# Side-chain substitutions in a nanobody directed at a CGNR zinc finger protein

A binder at this site had to cover a helical face on which charged side chains lay among small polar and aliphatic ones, then reach a neighbouring tryptophan-bearing loop. The chemical problem was to bury nonpolar surface without leaving charges cut off from both water and a partner. The target was a CGNR zinc finger domain-containing protein from Microbacteriaceae, and the binder was a nanobody (VHH).

Target sequence: MSIGSSERYRLSPAPDGLSLFQDLLNTVGRRGQSDLLNETDTGRAWFEQATRAWALHNPDYLGAVPQFKPADLAEIRTLRDTLRVALLHRDDETWIDQWQLDGGLRFQMDGTGRVGIQPAATKSSRLWMIETISLEMFKSQLVGTFPRFKLCANQWCLMAFYDRSKNSSGVWHDVRTCGNEHNLRQSRARRAAARRDQSMELDDSASA

Starting nanobody: EVQLVESGGGLVQAGGSLRLSCVASGINISGLPLAWYRQPPGNERDWVATIVGTLTYYADSVKGRFTVSRDNAKNTLYLQMNSLEPEDTATYYCWDFFRDIWGQGTLVTVSS

Predicted starting complex, target first:
Amino acid sequence: MSIGSSERYRLSPAPDGLSLFQDLLNTVGRRGQSDLLNETDTGRAWFEQATRAWALHNPDYLGAVPQFKPADLAEIRTLRDTLRVALLHRDDETWIDQWQLDGGLRFQMDGTGRVGIQPAATKSSRLWMIETISLEMFKSQLVGTFPRFKLCANQWCLMAFYDRSKNSSGVWHDVRTCGNEHNLRQSRARRAAARRDQSMELDDSASA
Amino acid sequence: EVQLVESGGGLVQAGGSLRLSCVASGINISGLPLAWYRQPPGNERDWVATIVGTLTYYADSVKGRFTVSRDNAKNTLYLQMNSLEPEDTATYYCWDFFRDIWGQGTLVTVSS
């Protein structure tokens, strides 16, 4: 059984370990698809697939990905939704950031003097995910790729995608569906507001 | 030092209501992911409700009856429990997601 959370929406993977972050965010249900973190069996299947995919891209990882437990479901869902809120506020200078992580990282140096950093948690899926996603976000910030990691601007969608447009100007994960849907709703709202204003204006004129 | 202290538990008849409070000290709860869990007698802790920013989530067993909220000025998390059933009898805990800190718990007993 394939539980590819971004793949089921036909999204290309974000670069490197950002794909784990993207996949977590896209476990939500949209367009007839279920939320993969609403039930233990689907949540477990997603967690095992997503973390295995991450480990394949990180062959120097010396730790062990924690085993998924039923209690992890609510905790991982909390992390997903917390990180989505953080992304929604990324350009808000007034946002209060109380995110202090009581997790750890393991540093290592190889025989050539190169320093690697890895998640340290081996027993808590919550802590492992916090450490790993935070590390991948930080690495992405350092190489300049993180600004292209976005939530779809359609407020009914909010799928996580990596913007590959020339000038980092993409705002929809799919222009034909999410862009069109948003524009149609805005146009209807403007026309409804104009009709109400016109109706009130006519009533005021008749009373005068 | 970070502490969470629950209060408001007690004995209530089925159909009744209670409001639990969780007062935080040593941290500012604004925007933090916080949750309520409960431990029925002789059972494991079960997730009840979570608040993330303004988003709220509930276990299926409490949807429509329980409401989680917070008052940032009082640094307090609340759980409003309505239409209580005997199955809601448990010790209720608040939980700080990032720090993995639990309160001491407050006992709720719902009699028939």
């Amino acid at each position: 059984m394939s539980i590819g959370s971004s793949e089921r929406y036909r999204l290309s993977p974000a670069p490197d370990g950002l794909s784990l972050f993207q996949d977590l965010l896209n476990t939500v249900g949209r367009r007839g698809q279920s939320d993969l973190l609403n039930e233990t069996d689907t949540g477990r299947a997603w967690f095992e697939q997503a973390t295995r995919a991450w480990a394949l891209h990180n062959p120097d990882y010396l730790g062990a990905v924690p085993q998924f437990k039923p209690a992890d479901l609510a905790e991982i869902r909390t992390l997903r939704d917390t990180l989505r809120v953080a992304l929604l506020h990324r350009d808000d200078e007034t946002w209060i950031d109380q995110w202090q992580l009581d997790g750890g990282l393991r540093f290592q140096m190889d025989g050539t003097g190169r320093v690697g950093i890895q998640p340290a948690a081996t027993k808590s899926s919550r802590l492992w995910m916090i450490e790993t996603i935070s590390l991948e976000m930080f690495k992405s910030q350092l190489v300049g790729t993180f600004p292209r990691f976005k939530l779809c601007a359609n407020q009914w969608c909010l799928m996580a995608f990596y913007d590959r447009s020339k000038n980092s100007s993409g705002v929809w994960h799919d222009v034909r569906t999410c862009g069109n849907e948003h524009n149609l709703r805005q146009s209807r709202a403007r026309r409804a507001a104009a009709r109400r204003d016109q109706s009130m204006e006519l009533d005021d004129s008749a009373s005068a | 030092e970070v502490q969470l202290v629950e209060s408001g538990g007690g004995l209530v008849q089925a159909g009744g209501s209670l409001r639990l409070s969780c007062v935080a000290s040593g941290i500012n709860i604004s925007g933090l992911p916080l949750a309520w869990y409960r431990q029925p007698p002789g059972n494991e802790r079960d997730w009840v409700a979570t608040i993330v920013g303004t988003l709220t989530y509930y276990a299926d067993s409490v949807k429509g009856r329980f409401t989680v909220s917070r008052d940032n000025a009082k640094n307090t998390l609340y759980l409003q429990m309505n239409s209580l059933e005997p199955e809601d009898t448990a010790t209720y805990y608040c939980w700080d997601f990032f720090r993995d800190i639990w309160g001491q718990g407050t006992l709720v007993t719902v009699s028939s």

All structures and binding effects described here were computed, and none was measured. Residues were numbered sequentially along each chain, without an antibody numbering scheme. Each mutant was made from, and compared with, the working design, meaning the best one up to that point. Substitutions always refer to the binder.

## The central helix and the binding loops

Against the starting design, T50I with R99L likely lost on binding. Binder Thr50 in CDR2 had rested on target Thr78, while Arg99 in CDR3 had hydrogen-bonded to target Gln100. The mutant gave no reliable bound structure. Both substitutions removed hydrogen-bonding groups next to polar partners, but their effects could not be separated.

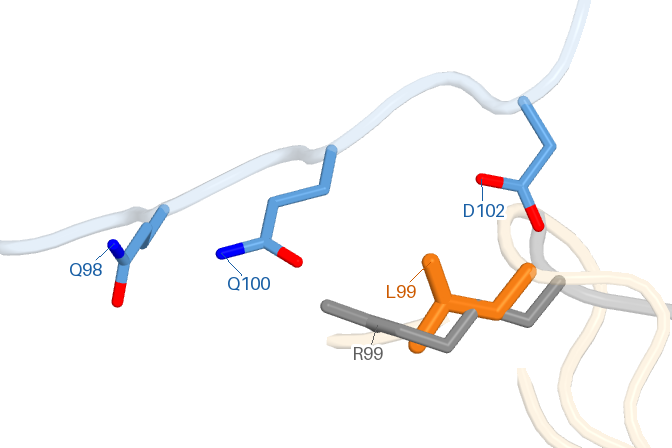
R99L near target Gln98, Gln100 and Asp102, with the old side chain in gray, the new one in orange and target residues in blue. The close-ups each come from a single predicted structure, whose polar contacts are dashed; the description keeps to bonds found in a majority of the models.

W95Y lowered predicted affinity. The indole of binder Trp95 in CDR3 had lain against target Glu75 and Arg126, and with tyrosine the complex could not be modelled with confidence. The smaller ring may have covered these long side chains less well.

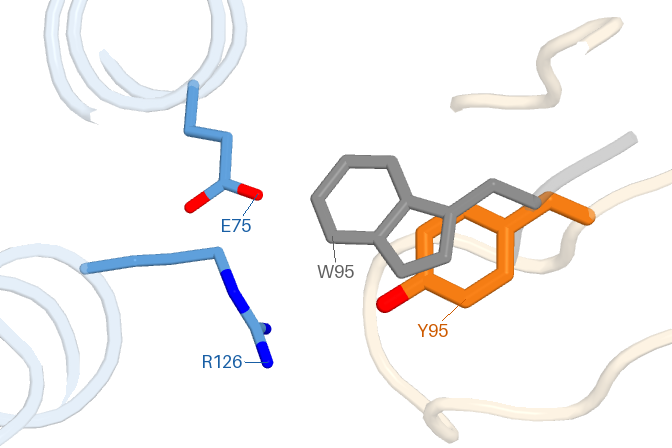
W95Y with target Glu75 and Arg126.

N28Q was predicted to be affinity-neutral. Neither amide at this CDR1 position made lasting contact with the target. Elsewhere, binder Phe98 lost its contact with target Ile130, at no evident cost.

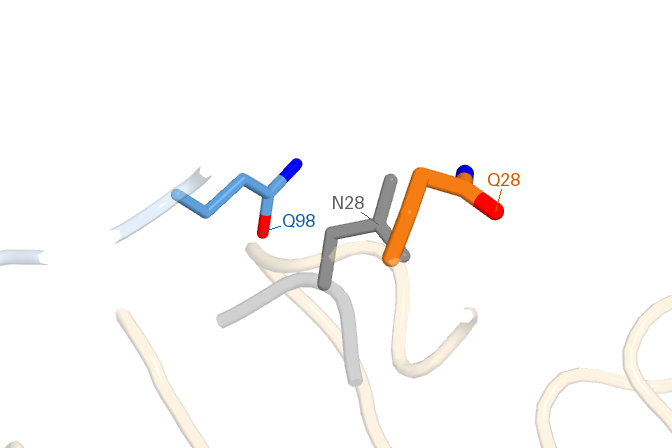
N28Q near target Gln98.

The N28K/F97W mutant was expected to bind worse, and its placement was uncertain. Binder Asn28 had been free of the target, whereas Phe97 in CDR3 had nestled among target Glu75, Thr78, Leu79, Arg126 and Ile130, with a backbone hydrogen bond to Arg126. An indole may have been too large there, although the added lysine could not be excluded as a cause.

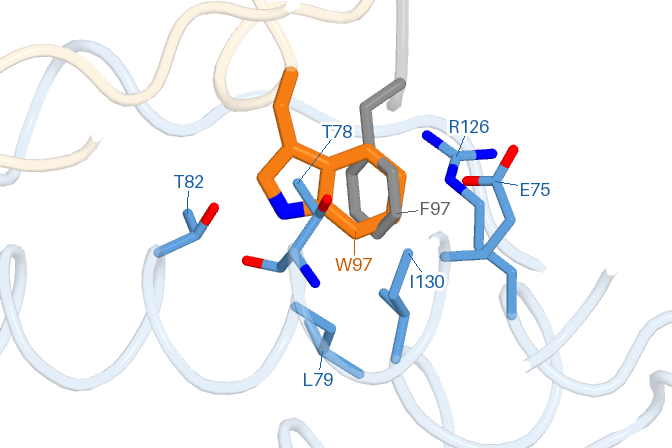
F97W among target Glu75, Thr78, Leu79, Thr82, Arg126 and Ile130.

## The Asp81 edge and the CDR1 flank

The computed effect of Y57P on binding was favorable, and this mutant became the working design. Binder Tyr57 in CDR2 had packed against target Asp81 and hydrogen-bonded to it, while proline made no steady contact. The contacts therefore did not explain the gain. Proline may have restrained the backbone in a useful shape.

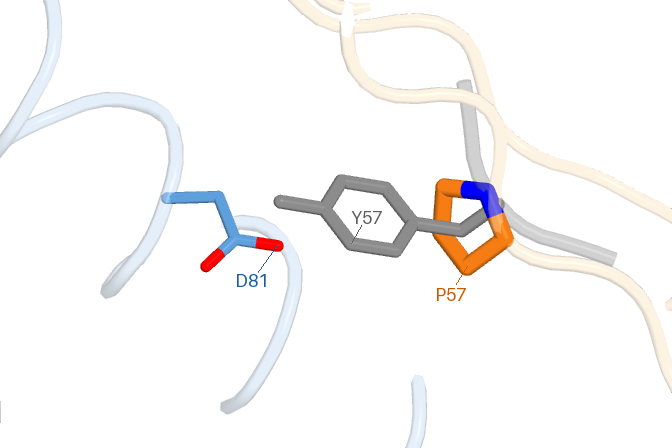
Y57P near target Asp81.

N28S left predicted binding essentially unaffected. Serine, like asparagine, stayed clear of the target. The hydrogen bond from binder Arg99 to target Gln100 disappeared, which suggested that it contributed little.

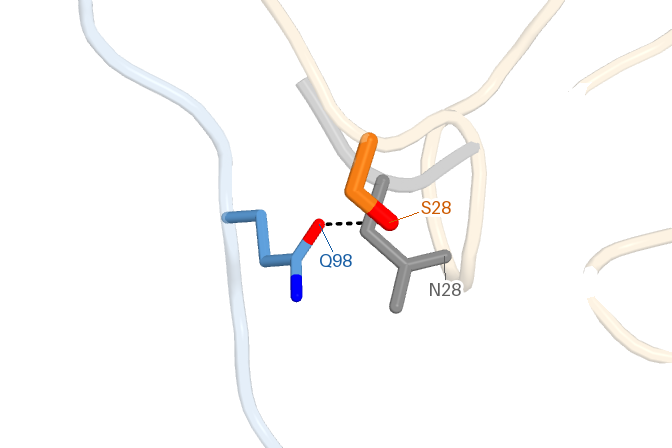
N28S near target Gln98.

Against the working design, N28L likely tied on binding. Leucine also found no lasting partner, so this position appeared insensitive to polarity. Asn28 was retained.

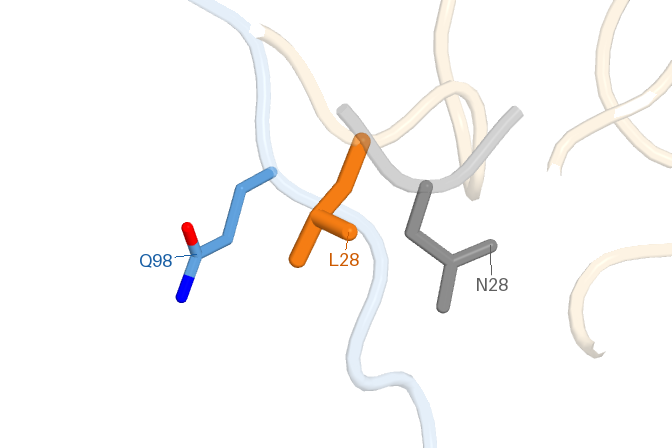
N28L near target Gln98.

L55F with D100T sharply lowered predicted affinity and left no dependable binding mode. Binder Leu55 in CDR2 had leaned on target Asp81, and binder Asp100 in CDR3 had packed against target Arg126 and formed a salt bridge with it. Threonine could not supply that charge, and phenylalanine may have crowded the helix. Either could have caused the loss.

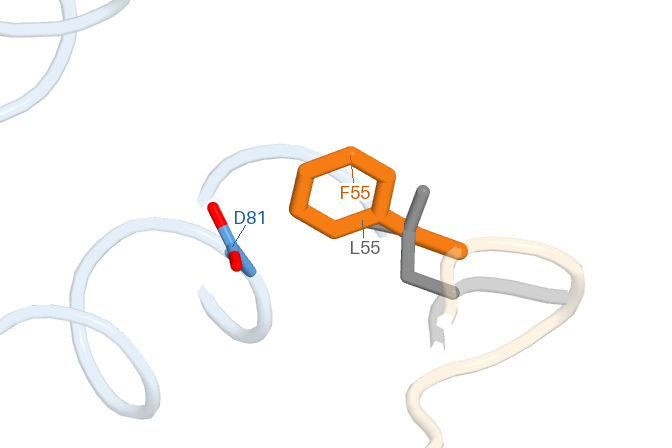
L55F near target Asp81.

## CDR3 and the target loop

L55I with F98L was predicted to be affinity-enhancing, and both were carried forward. Binder Ile55 kept leucine's contact with target Asp81. In CDR3, Phe98 had touched target Thr82, Trp99 and Leu101, and Leu98 kept the hydrophobic partners while releasing Thr82. The bond from binder Arg99 to target Gln100 was also lost. Since no contact was gained, a better steric fit was plausible, but neither substitution could be credited alone.

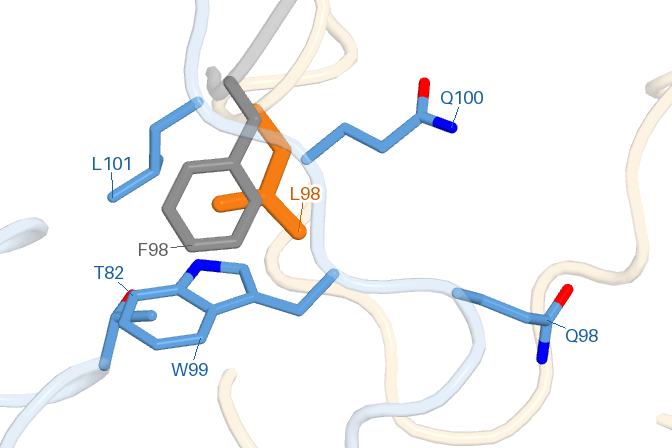
F98L with target Thr82, Gln98, Trp99, Gln100 and Leu101.

The R99P mutant was expected to bind far worse. Binder Arg99 had by then only grazed target Gln98, Gln100 and Asp102, yet proline left the complex without a credible arrangement. Such light contacts hardly accounted for this. More probably, proline's ring and lack of a backbone NH distorted CDR3 between its contact residues Leu98 and Asp100.

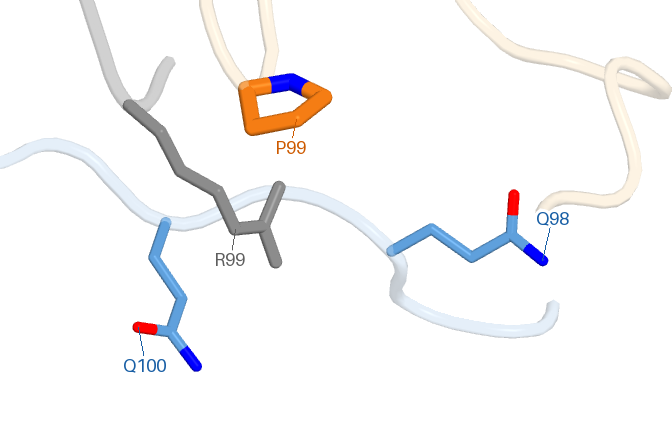
R99P near target Gln98 and Gln100.

The computed effect of L98I was strongly unfavorable. Binder Leu98 had fitted against target Trp99 and Leu101, but its isomer yielded no trustworthy complex. With size and hydrophobicity nearly unchanged, shape was the likely cause: isoleucine branches at the β-carbon, closer to the backbone than either leucine or phenylalanine.

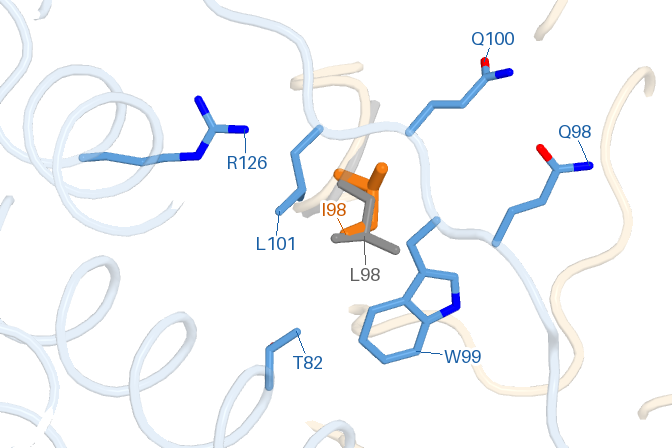
L98I with target Thr82, Gln98, Trp99, Gln100, Leu101 and Arg126.

## Around Val85 and the adjoining loop

G53A improved predicted binding and joined the working design. Binder Gly53 in CDR2 had made no steady contact, whereas the alanine methyl group packed against target Val85. It probably filled a small gap with nonpolar surface and needed no hydrogen-bond partner.

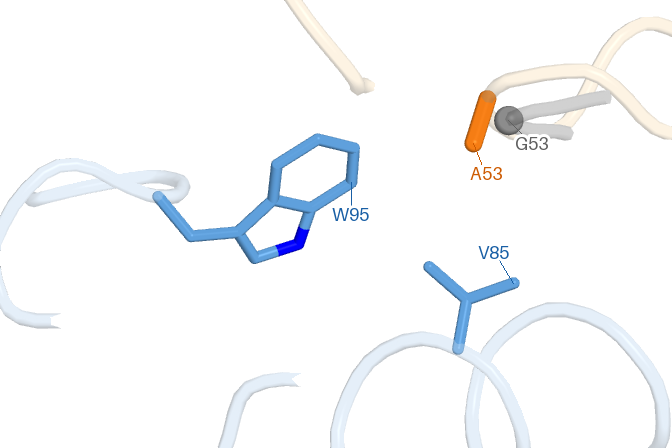
G53A near target Val85 and Trp95.

Against this new working design, A53G with I55Q likely lost on binding by a wide margin. Binder Gly53 only brushed target Val85, and Gln55 scarcely reached target Asp81, where alanine and isoleucine had packed. Binder Leu32 also lost contact with target Ile96. The reversion presumably surrendered the preceding gain, and glutamine, although able to donate hydrogen bonds to a carboxylate, did not compensate.

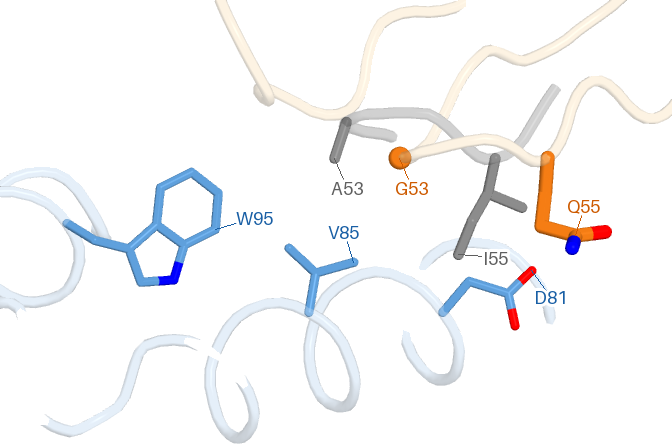
I55Q and A53G with target Asp81, Val85 and Trp95.

G31M with W95H lowered predicted affinity. In CDR1, Gly31 had skimmed target Trp95 and Ile96, and methionine made similarly faint contact with target Val85, His89 and Trp95. Histidine at binder position 95 no longer held target Glu75 and Arg126. Together with W95Y, this suggested a need for the larger ring, although the methionine's share remained unknown.

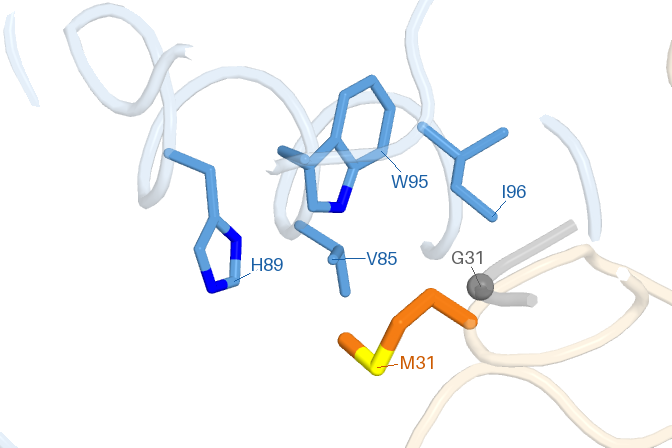
G31M near target Val85, His89, Trp95 and Ile96.

L32Y was predicted to be affinity-neutral and was not kept. This CDR1 residue exchanged packing on target Ile96 for packing on target Gln98. Hydrogen bonds also appeared from binder Thr50 to target Thr78 and from binder Arg99 to target Gln100. These may merely have offset the lost hydrophobic contact.

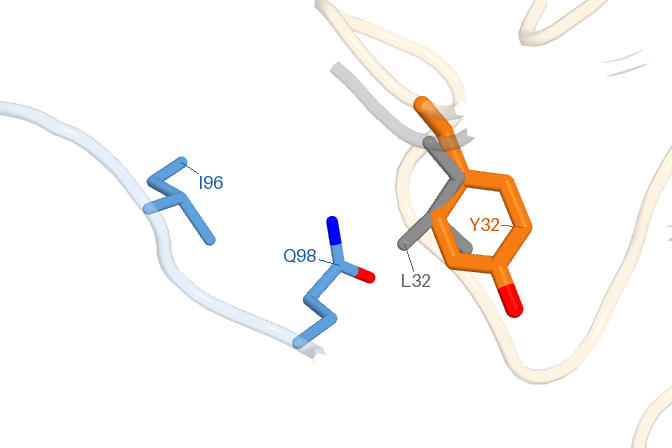
L32Y with target Ile96 and Gln98.

The P57Y/L98N mutant was expected to bind far worse, and no convincing complex emerged. Binder Pro57 had made no steady contact, while Leu98 had packed on target Trp99 and Leu101. Restoring tyrosine presumably undid an earlier gain, and a polar amide was a poor chemical match for those nonpolar partners. Their separate costs were not resolved.

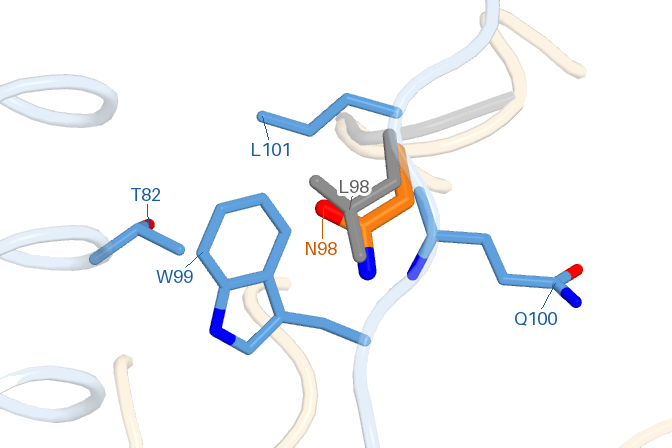
L98N with target Thr82, Trp99, Gln100 and Leu101.

## The assembled interface

The best design carried G53A, L55I, Y57P and F98L. It was predicted to bind far better than the starting nanobody, although its modelled interface was only moderately certain.

Final nanobody: EVQLVESGGGLVQAGGSLRLSCVASGINISGLPLAWYRQPPGNERDWVATIVATITPYADSVKGRFTVSRDNAKNTLYLQMNSLEPEDTATYYCWDFLRDIWGQGTLVTVSS

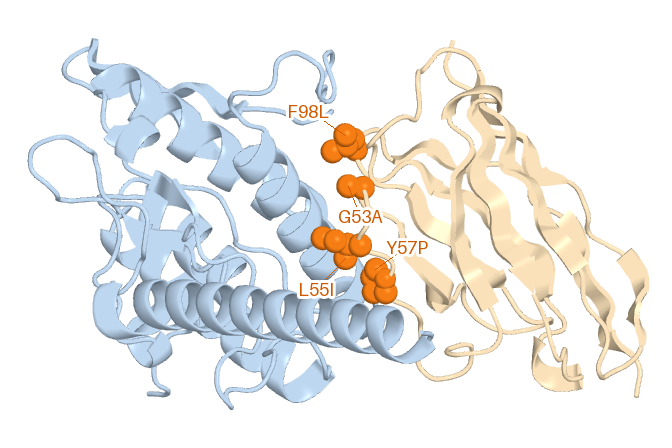
The whole final complex, with the target in pale blue, the binder in pale orange and side chains that differ from the start as orange spheres.

In CDR3, the predictions favored a cluster around target Arg126. Binder Trp95 supplied a broad ring against it and target Glu75, Phe97 bonded to it through the backbone while covering target Thr78 and Leu79, and Asp100 supplied the countercharge. Beside these, position 98 was suited by a nonpolar side chain without β-branching, with leucine meeting target Trp99 and Leu101.

In CDR2, the predictions favored compact nonpolar residues: Ala53 on target Val85, Ile55 on target Asp81, and proline at 57. Further packing came from binder Leu32 on target Ile96, Pro33 on target Thr82, framework Trp47 on target Ala74 and Arg77, Thr50 on target Thr78, and Val52 on target Asp81 and Val85. Binder position 28 tolerated glutamine, serine and leucine, and extra hydrogen bonds did not reliably help.

The clearest substitutions to avoid were tyrosine at binder position 95, isoleucine at 98 and proline at 99. Isoleucine at 50, phenylalanine or glutamine at 55, histidine at 95, tryptophan at 97, asparagine at 98, leucine at 99 and threonine at 100 were also disfavored by the predictions, but only on the evidence of paired substitutions.